Antibody variants against a Lactococcus winged helix-turn-helix protein

Our target was a winged helix-turn-helix domain-containing protein from Lactococcus, or possibly one domain of it.

Target sequence: MIKRGDEMPKISQSERILQFIKEKGSITRLQAANEIGAFELSARIVELEREGYLFLKEPIKVKNRYGDTVRVVRYSLFGE

The site ran from a helix carrying Val46, Glu49, Arg50 and Glu51, through the loop from Gly52 to Phe55, into a strand bearing Leu56 and Lys57. It also took in strand residues Val73 and Tyr75 and loop residues Leu77, Phe78 and Glu80.

The binder was an antibody Fv. Its heavy and light chain residues are marked HC and LC, and numbered sequentially along each chain.

Starting design: VH: EVQLVQSGAEVKKPGESLKISCKGSGYTVKKHGRGWVRQMPGKGLEWMGIIALILLLTRYSPSFQGQVTISADKSITTAYLQWSSLKASDTAMYYCARKMSLDPFGLDHWGQGTLVTVSS VL: DIVMTQTPLSSPVTLGQPASISCRSSQSKLSVEGINQLYWLQQRPGQPPRLLIYEASNRFSGVPDRFSGSGAGTDFTLKISRVEAEDVGVYYCMQGVTPPVTFGGGTKVEIK

Modelled complex:
């Protein structure tokens, strides 16, 4: 018997990442951490790749929350 | 054993349509994308594009965008390459290949090829 | 598009002797997150291509250890330490950094 309330399935970090990409077009590790609370984006991307998802991986430069320029990978789904 | 089996050789006339197939077996098909590569007679290899089988998303080489359609059936075991109107310059060997897991574009298993001959 | 330039175009080799094939890219970096997206394929006469090397230096399953890949940046090399008769064919490098995926022009290895 499934208990109500506290036993409801949670949306996985991988599912949240896919939804973010669907809505925003792409995701970086900074966005994953700040907007989803996912601190292991590359590991989640590997898990999705094992399931058959294809990603375009683009190295880009962005500002972190301290104003520093850092290099990250921007992930987007392969497709039109 | 991983296998990619392609449909048989085709002899066509210019202007005709064609759809060739590539069936994958011996592995978890949805976890591996399917790419298509052209080899014109006596020439090297040209990447045409790829389909991700889990969402049926495609990416084409710009040289082939709008020239062919890459698709898959609902069971996702079979991928297709399709022309609406063949040209003599489409005469070539066409290979399908399985995308490696965890590698962006590696193609680890290849079909036997489908020879398409288009002549008037 | 990234252009991949292979040399030599033809490599006639005495059985049991080494062969070395070079691939140079038009782009200075073929890596993403420190992993080179450079591949080597073999196409024996009348056969489909076959993967030999991925990530520049990793031998694919079932590939004999006489095949080795090396390189970084723009310059990559495939070596066959002792050429055997079944090694006759055309060898292609392939980059997988940025679509479209592109191949070198091929190097024909043949026994002289």
């Amino acid at each position: 018997m499934i208990k109500r309330g506290d036993e409801m399935p949670k949306i996985s970090q991988s599912e949240r990442i896919l939804q973010f990409i669907k809505e925003k077009g792409s995701i970086t590790r900074l966005q994953a951490a700040n907007e989803i609370g996912a601190f292991e984006l590359s590991a989640r991307i590997v898990e999705l790749e094992r399931e058959g998802y294809l990603f375009l991986k683009e190295p880009i430069k962005v500002k972190n929350r301290y104003g520093d320029t850092v290099r990250v990978v921007r992930y987007s789904l392969f497709g039109e | 054993e991983v296998q990619l089996v392609q449909s048989g050789a085709e002899v066509k006339k210019p202007g005709e349509s064609l759809k060739i197939s590539c069936k994958g077996s011996g592995y978890t098909v949805k976890k591996h994308g399917r790419g298509w590569v052209r080899q014109m007679p006596g020439k090297g290899l040209e990447w045409m594009g790829i389909i991700a089988l889990i969402l049926l998303l495609t990416r084409y080489s710009p040289s082939f965008q709008g020239q062919v359609t890459i698709s898959a059936d609902k069971s996702i075991t079979t991928a297709y390459l399709q022309w609406s109107s063949l040209k003599a310059s489409d005469t070539a060997m066409y290979y399908c290949a399985r995308k490696m897991s965890l590698d962006p574009f590696g193609l680890d298993h290849w079909g036997q090829g489908t020879l398409v001959t288009v002549s008037s | 598009d990234i252009v991949m330039t292979q040399t030599p175009l033809s490599s006639p080799v005495t059985l049991g002797q080494p062969a070395s094939i070079s691939c140079r890219s038009s782009q200075s970096k073929l890596s993403v997150e420190g992993i080179n997206q450079l591949y080597w394929l073999q196409q024996r006469p009348g056969q489909p291509p076959r993967l030999l090397i991925y990530e520049a230096s990793n031998r694919f399953s079932g590939v004999p250890d006489r095949f080795s890949g090396s390189g970084a940046g723009t310059d990559f090399t495939l070596k066959i330490s002792r050429v055997e008769a079944e090694d006759v064919g055309v060898y292609y490098c392939m980059q997988g950094v940025t679509p479209p995926v592109t191949f070198g022009g091929g190097t024909k290895v043949e026994i002289k």

Every verdict on binding is a prediction from a modelled interface, with structures and outcomes alike computed rather than measured. Each mutant was built on and compared with the best design so far, which I'll call the parent sequence. At the outset, the antibody could not be placed reliably on the target.

Mutant 1. The HC Ile54Asp variant looked like a worse predicted binder than the parent sequence. The swap replaced a hydrophobic side chain in CDR-H2 with a short acid, which is costly to bury. Neither version had a dependable pose, however, so that explanation was only a guess.

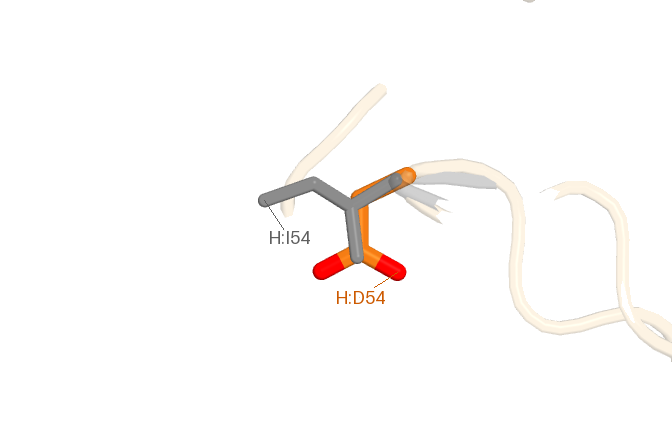
HC Ile54Asp, with the old binder laid onto the new pose, the old side chain gray and the new one orange; target residues, blue elsewhere, are too distant to appear. The close-ups each come from a single predicted structure, whose polar contacts are dashed; the text follows the consensus of the predictions, so the two can differ.

Mutant 2. Against the target, the HC Lys30Arg form was predicted to perform on a par with the parent sequence. A long, positive side chain remained in CDR-H1, and the binding mode stayed uncertain. The lysine was kept.

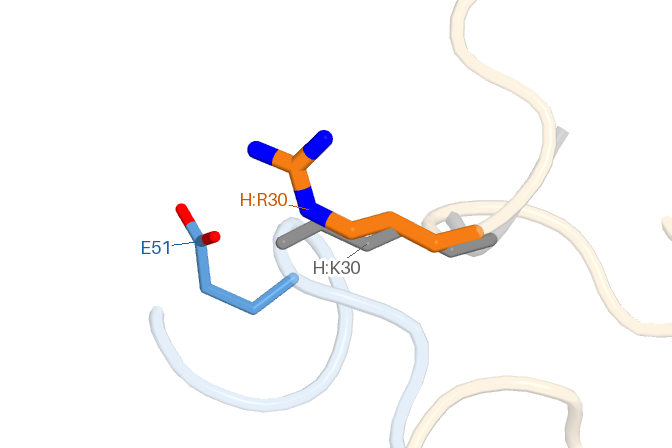
HC Lys30Arg, shown with target Glu51.

Mutant 3. With HC Thr58Ile applied, binding was expected to fall. This CDR-H2 side chain kept its branching but traded its hydroxyl for more hydrocarbon. There were no trustworthy contacts to tell us why that mattered.

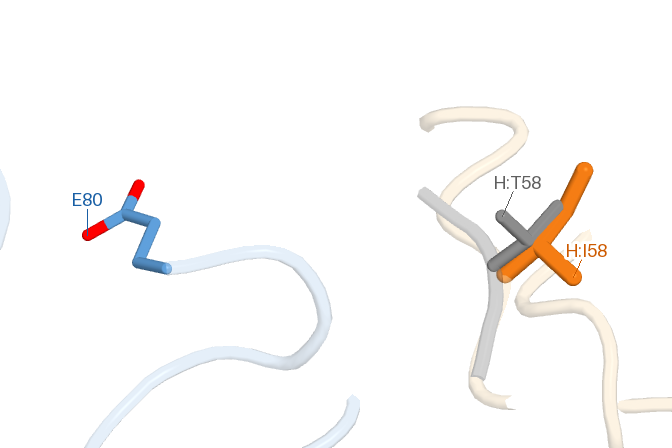
HC Thr58Ile, shown with target Glu80.

Mutant 4. The HC Leu102Gly variant was modelled as neither a better nor a worse binder than the parent sequence, and it was not carried forward. The pose remained unsettled, but tolerating the loss of a whole side chain suggested that this CDR-H3 leucine contributed little.

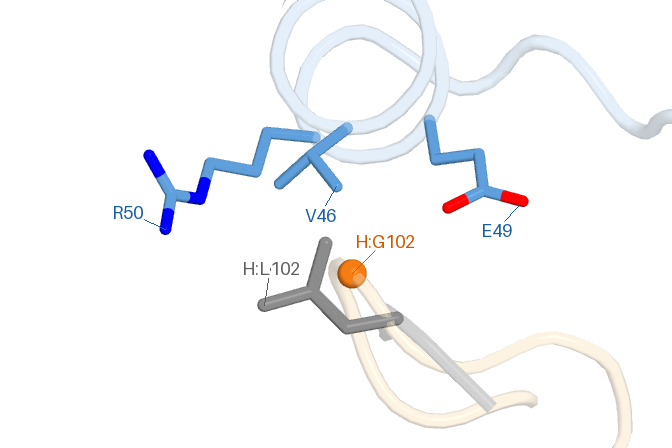
HC Leu102Gly with target Val46, Glu49 and Arg50.

Mutant 5. The LC Val32Thr form performed worse than the parent sequence in the prediction. Threonine has nearly the shape of valine, so added polarity in CDR-L1 may have been the problem, though no reliable structure backed that up.

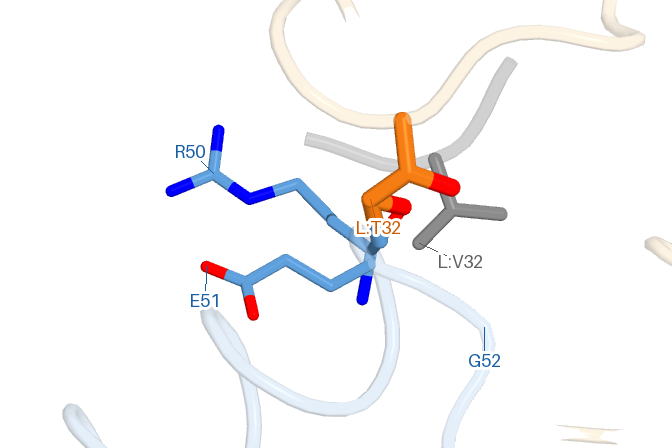
LC Val32Thr with target Arg50, Glu51 and Gly52, the old binder overlaid on the new pose.

Mutant 6. With HC Ile54His in place, predicted binding was reduced. Again the antibody's placement was uncertain. Histidine is largely neutral, so this result and the aspartate together hinted that losing isoleucine's shape or hydrophobicity mattered, beyond any effect of charge.

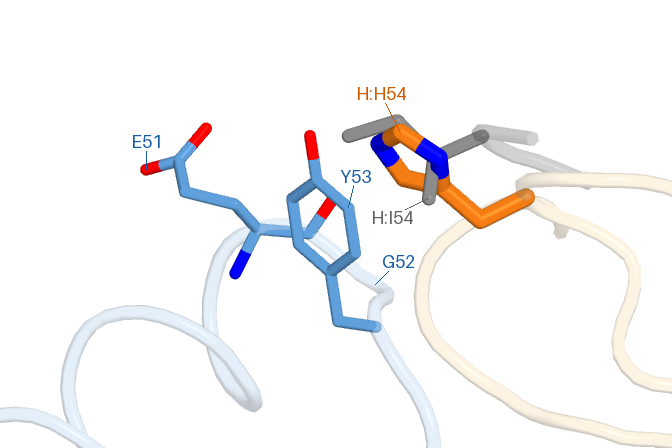
HC Ile54His with target Glu51, Gly52 and Tyr53.

Mutant 7. The HC Ala52Trp variant came out as a poorer predicted binder than the parent sequence. A methyl group in CDR-H2 had become a bulky double ring. Crowding was a reasonable inference, but neither model was firm enough to show it.

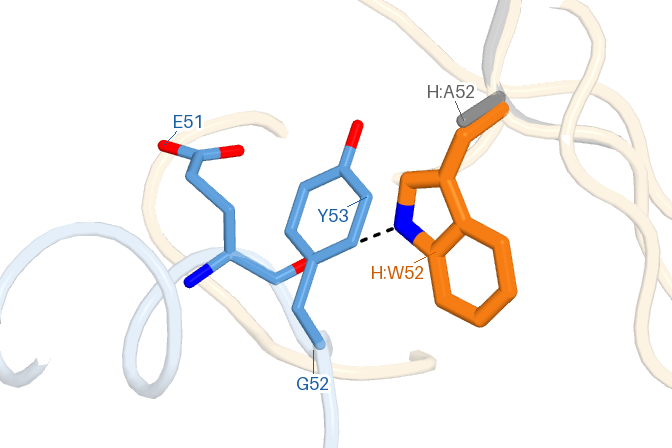
HC Ala52Trp with target Glu51, Gly52 and Tyr53, the old binder overlaid on the new pose.

Mutant 8. Against the target, the HC Leu57Phe form was computed to do worse than the parent sequence. Both side chains are hydrophobic, so this CDR-H2 position perhaps preferred a branched chain to a flat ring. The contacts remained unresolved.

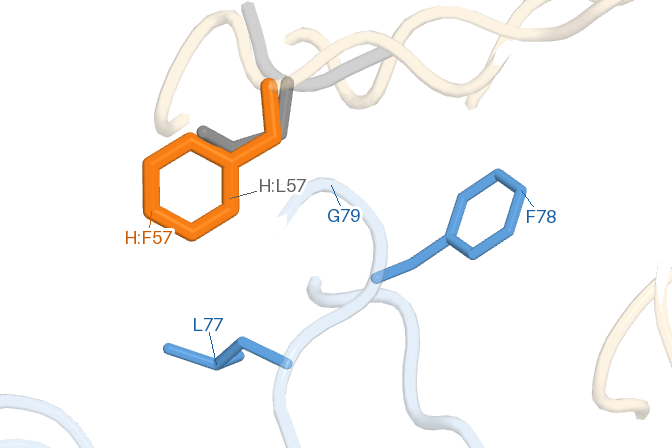
HC Leu57Phe with target Leu77, Phe78 and Gly79.

Mutant 9. With HC Leu102Tyr applied, modelled binding weakened, still without a credible pose. Since glycine had been tolerated here, the cost probably came from accommodating tyrosine more than from losing leucine.

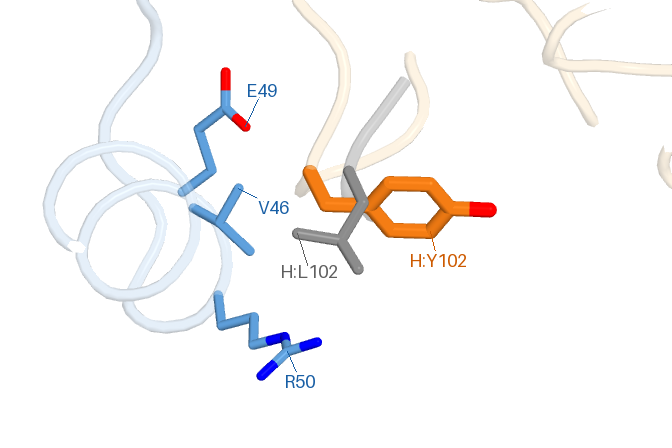
HC Leu102Tyr with target Val46, Glu49 and Arg50.

Mutant 10. The HC Ile54Tyr + HC Thr58Asn variant looked, by prediction, like a weaker binder than the parent sequence. Each position had already fared poorly with other replacements. With both changed and no settled geometry, neither swap could be singled out.

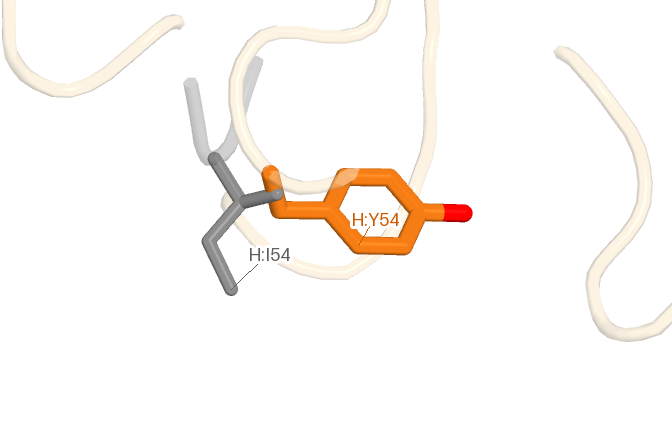
HC Ile54Tyr, the old binder overlaid on the new pose, with no target residue near enough to draw.

Mutant 11. The HC Ser101Thr form was predicted to perform better than the parent sequence, and took its place. The antibody now had a well-defined pose, in which this CDR-H3 threonine just grazed target Arg50. So light a contact hardly explained the gain. Threonine keeps the hydroxyl while adding a branch beside the backbone, and it may have steadied the loop.

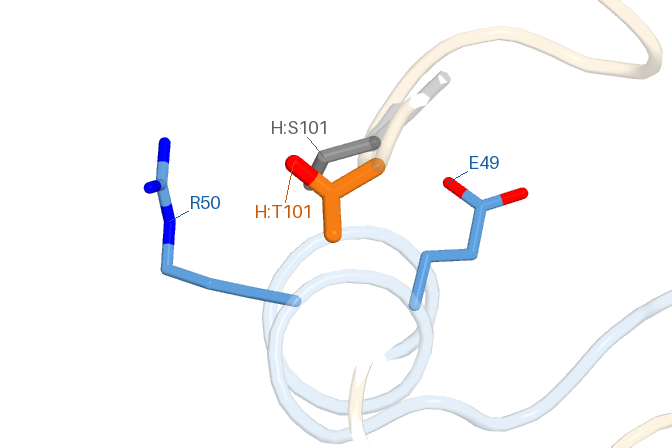
HC Ser101Thr with target Glu49 and Arg50.

Mutant 12. With HC Leu55Val + HC Thr58Val applied, binding was expected to be reduced. In the parent sequence, HC Leu55 had rested against target Tyr53, while HC Thr58 had brushed target Phe78, Gly79 and Glu80. Afterward, the antibody could no longer be placed with confidence. Every mutant replacing HC Thr58 had lost ground, which cast suspicion on that swap, although shortening HC Leu55 could also have contributed.

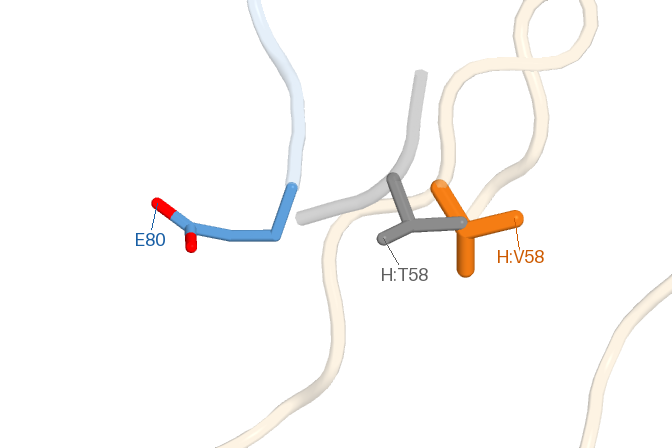
HC Thr58Val, shown with target Glu80.

Mutant 13. The HC Pro104Gly variant looked like a better predicted binder and became the parent sequence. Neither proline nor glycine made lasting contact with the target. Next door, however, HC Asp103 gained a salt bridge to target Lys57, while also approaching the negative charge of target Glu49. Removing the rigid proline ring presumably let CDR-H3 settle differently against the surface.

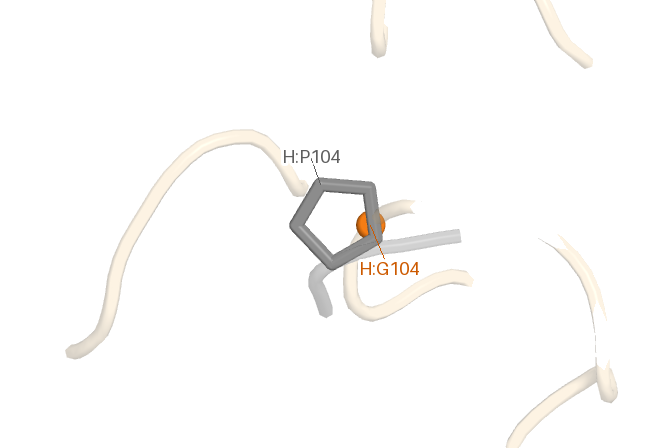
HC Pro104Gly, with no target residue near enough to draw.

Mutant 14. Against the target, the HC Asp103Ser form was computed to outperform the parent sequence, and it was carried forward. The salt bridge to target Lys57 disappeared, but so did the like-charge encounter with target Glu49, to which serine now made a hydrogen bond. Turning a repulsion into a favorable contact apparently outweighed the lost ion pair. That is why we should judge a charge against all its neighbors.

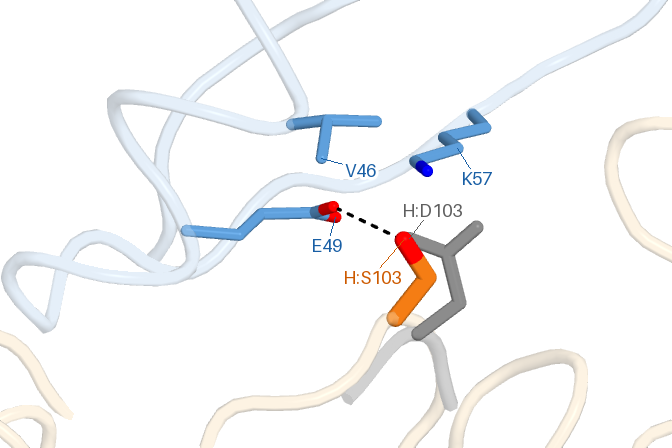
HC Asp103Ser with target Val46, Glu49 and Lys57.

Mutant 15. With HC Lys31Arg + HC Ile54Lys applied, predicted binding fell sharply. Both positions kept their partners: HC Arg31 still lay against target Glu51, and HC Lys54 against target Gly52 and Tyr53. Elsewhere, though, HC Ile50 lost its packing with target Leu54, and HC Ser103 lost its hydrogen bond to target Glu49. A charge in place of hydrophobic packing might have shifted the interface, consistent with the earlier replacements of HC Ile54, but the arginine could not be cleared.

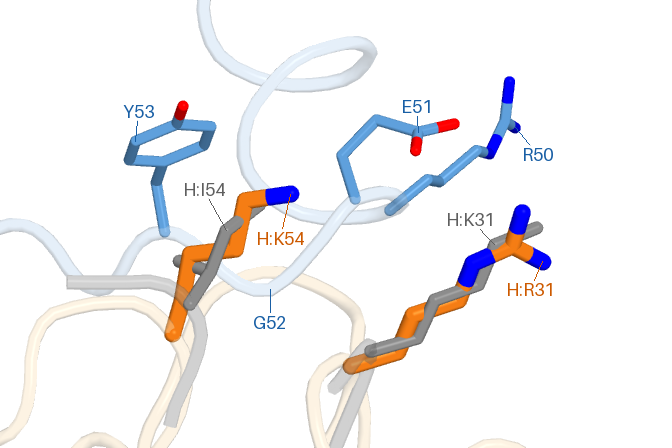
HC Lys31Arg + HC Ile54Lys with target Arg50, Glu51, Gly52 and Tyr53.

Mutant 16. The HC Leu55Asn + HC Arg59Lys variant was modelled as a better binder than the parent sequence, and both swaps were kept. Where HC Leu55 had packed against target Tyr53, asparagine only skimmed target Tyr53 and Leu77. HC Arg59 had contacted target Leu56 and Phe78, and lysine retained just the latter. Meanwhile, HC Ile54 extended its packing to target Glu51. Trimming these contacts perhaps let CDR-H2 seat more comfortably, though neither swap was tested alone.

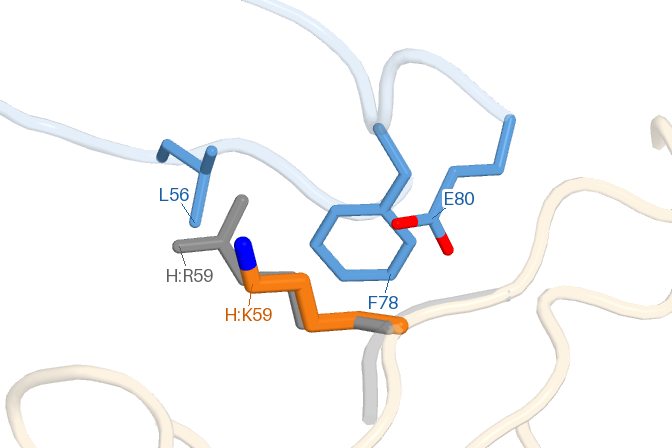
HC Arg59Lys with target Leu56, Phe78 and Glu80.

That last mutant was the best overall, carrying HC Leu55Asn + HC Arg59Lys + HC Ser101Thr + HC Asp103Ser + HC Pro104Gly. It was predicted to bind far better than the starting design, with a confidently modelled interface.

Final design: VH: EVQLVQSGAEVKKPGESLKISCKGSGYTVKKHGRGWVRQMPGKGLEWMGIIALINLLTKYSPSFQGQVTISADKSITTAYLQWSSLKASDTAMYYCARKMTLSGFGLDHWGQGTLVTVSS VL: DIVMTQTPLSSPVTLGQPASISCRSSQSKLSVEGINQLYWLQQRPGQPPRLLIYEASNRFSGVPDRFSGSGAGTDFTLKISRVEAEDVGVYYCMQGVTPPVTFGGGTKVEIK

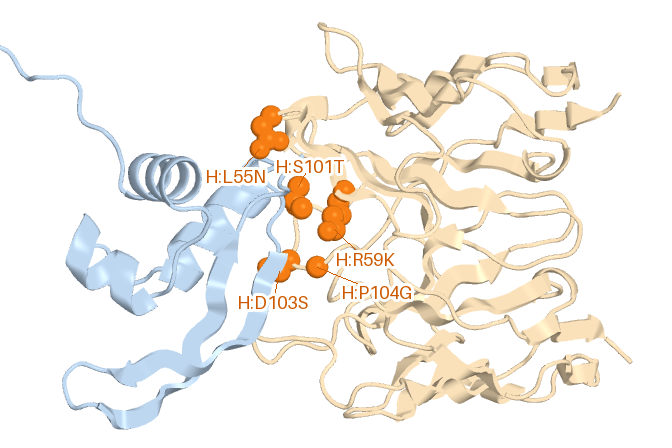
The whole final complex, with the target pale blue, the binder pale orange and side chains that differ from the start as orange spheres.

So what did this target want from a binder? The predictions favored nonpolar packing around its exposed leucines and phenylalanine. Target Leu54 was met by HC Ile50, HC Ala52 and HC Lys99, and target Leu56 by LC Pro99. Target Phe78 gathered HC Ile50, HC Leu57, HC Lys59 and HC Phe105. Branched hydrophobic side chains also suited HC Ile54, along target Glu51 to Tyr53, and LC Val32, against target Lys57.

Around that packing, the favored design placed matching polar groups. HC Lys31 formed a salt bridge with target Glu51, LC Glu33 hydrogen-bonded to target Tyr75, and the small, neutral HC Ser103 hydrogen-bonded to target Glu49. The predictions also preferred HC Thr101 and HC Gly104, probably for loop shape, and HC Asn55 with HC Lys59 as a pair.

They argued against an acid facing target Glu49, polar or charged replacements for HC Ile54, and added polarity at LC Val32. They also discouraged replacing HC Thr58, or putting aromatic bulk in place of HC Ala52, HC Leu57 or HC Leu102.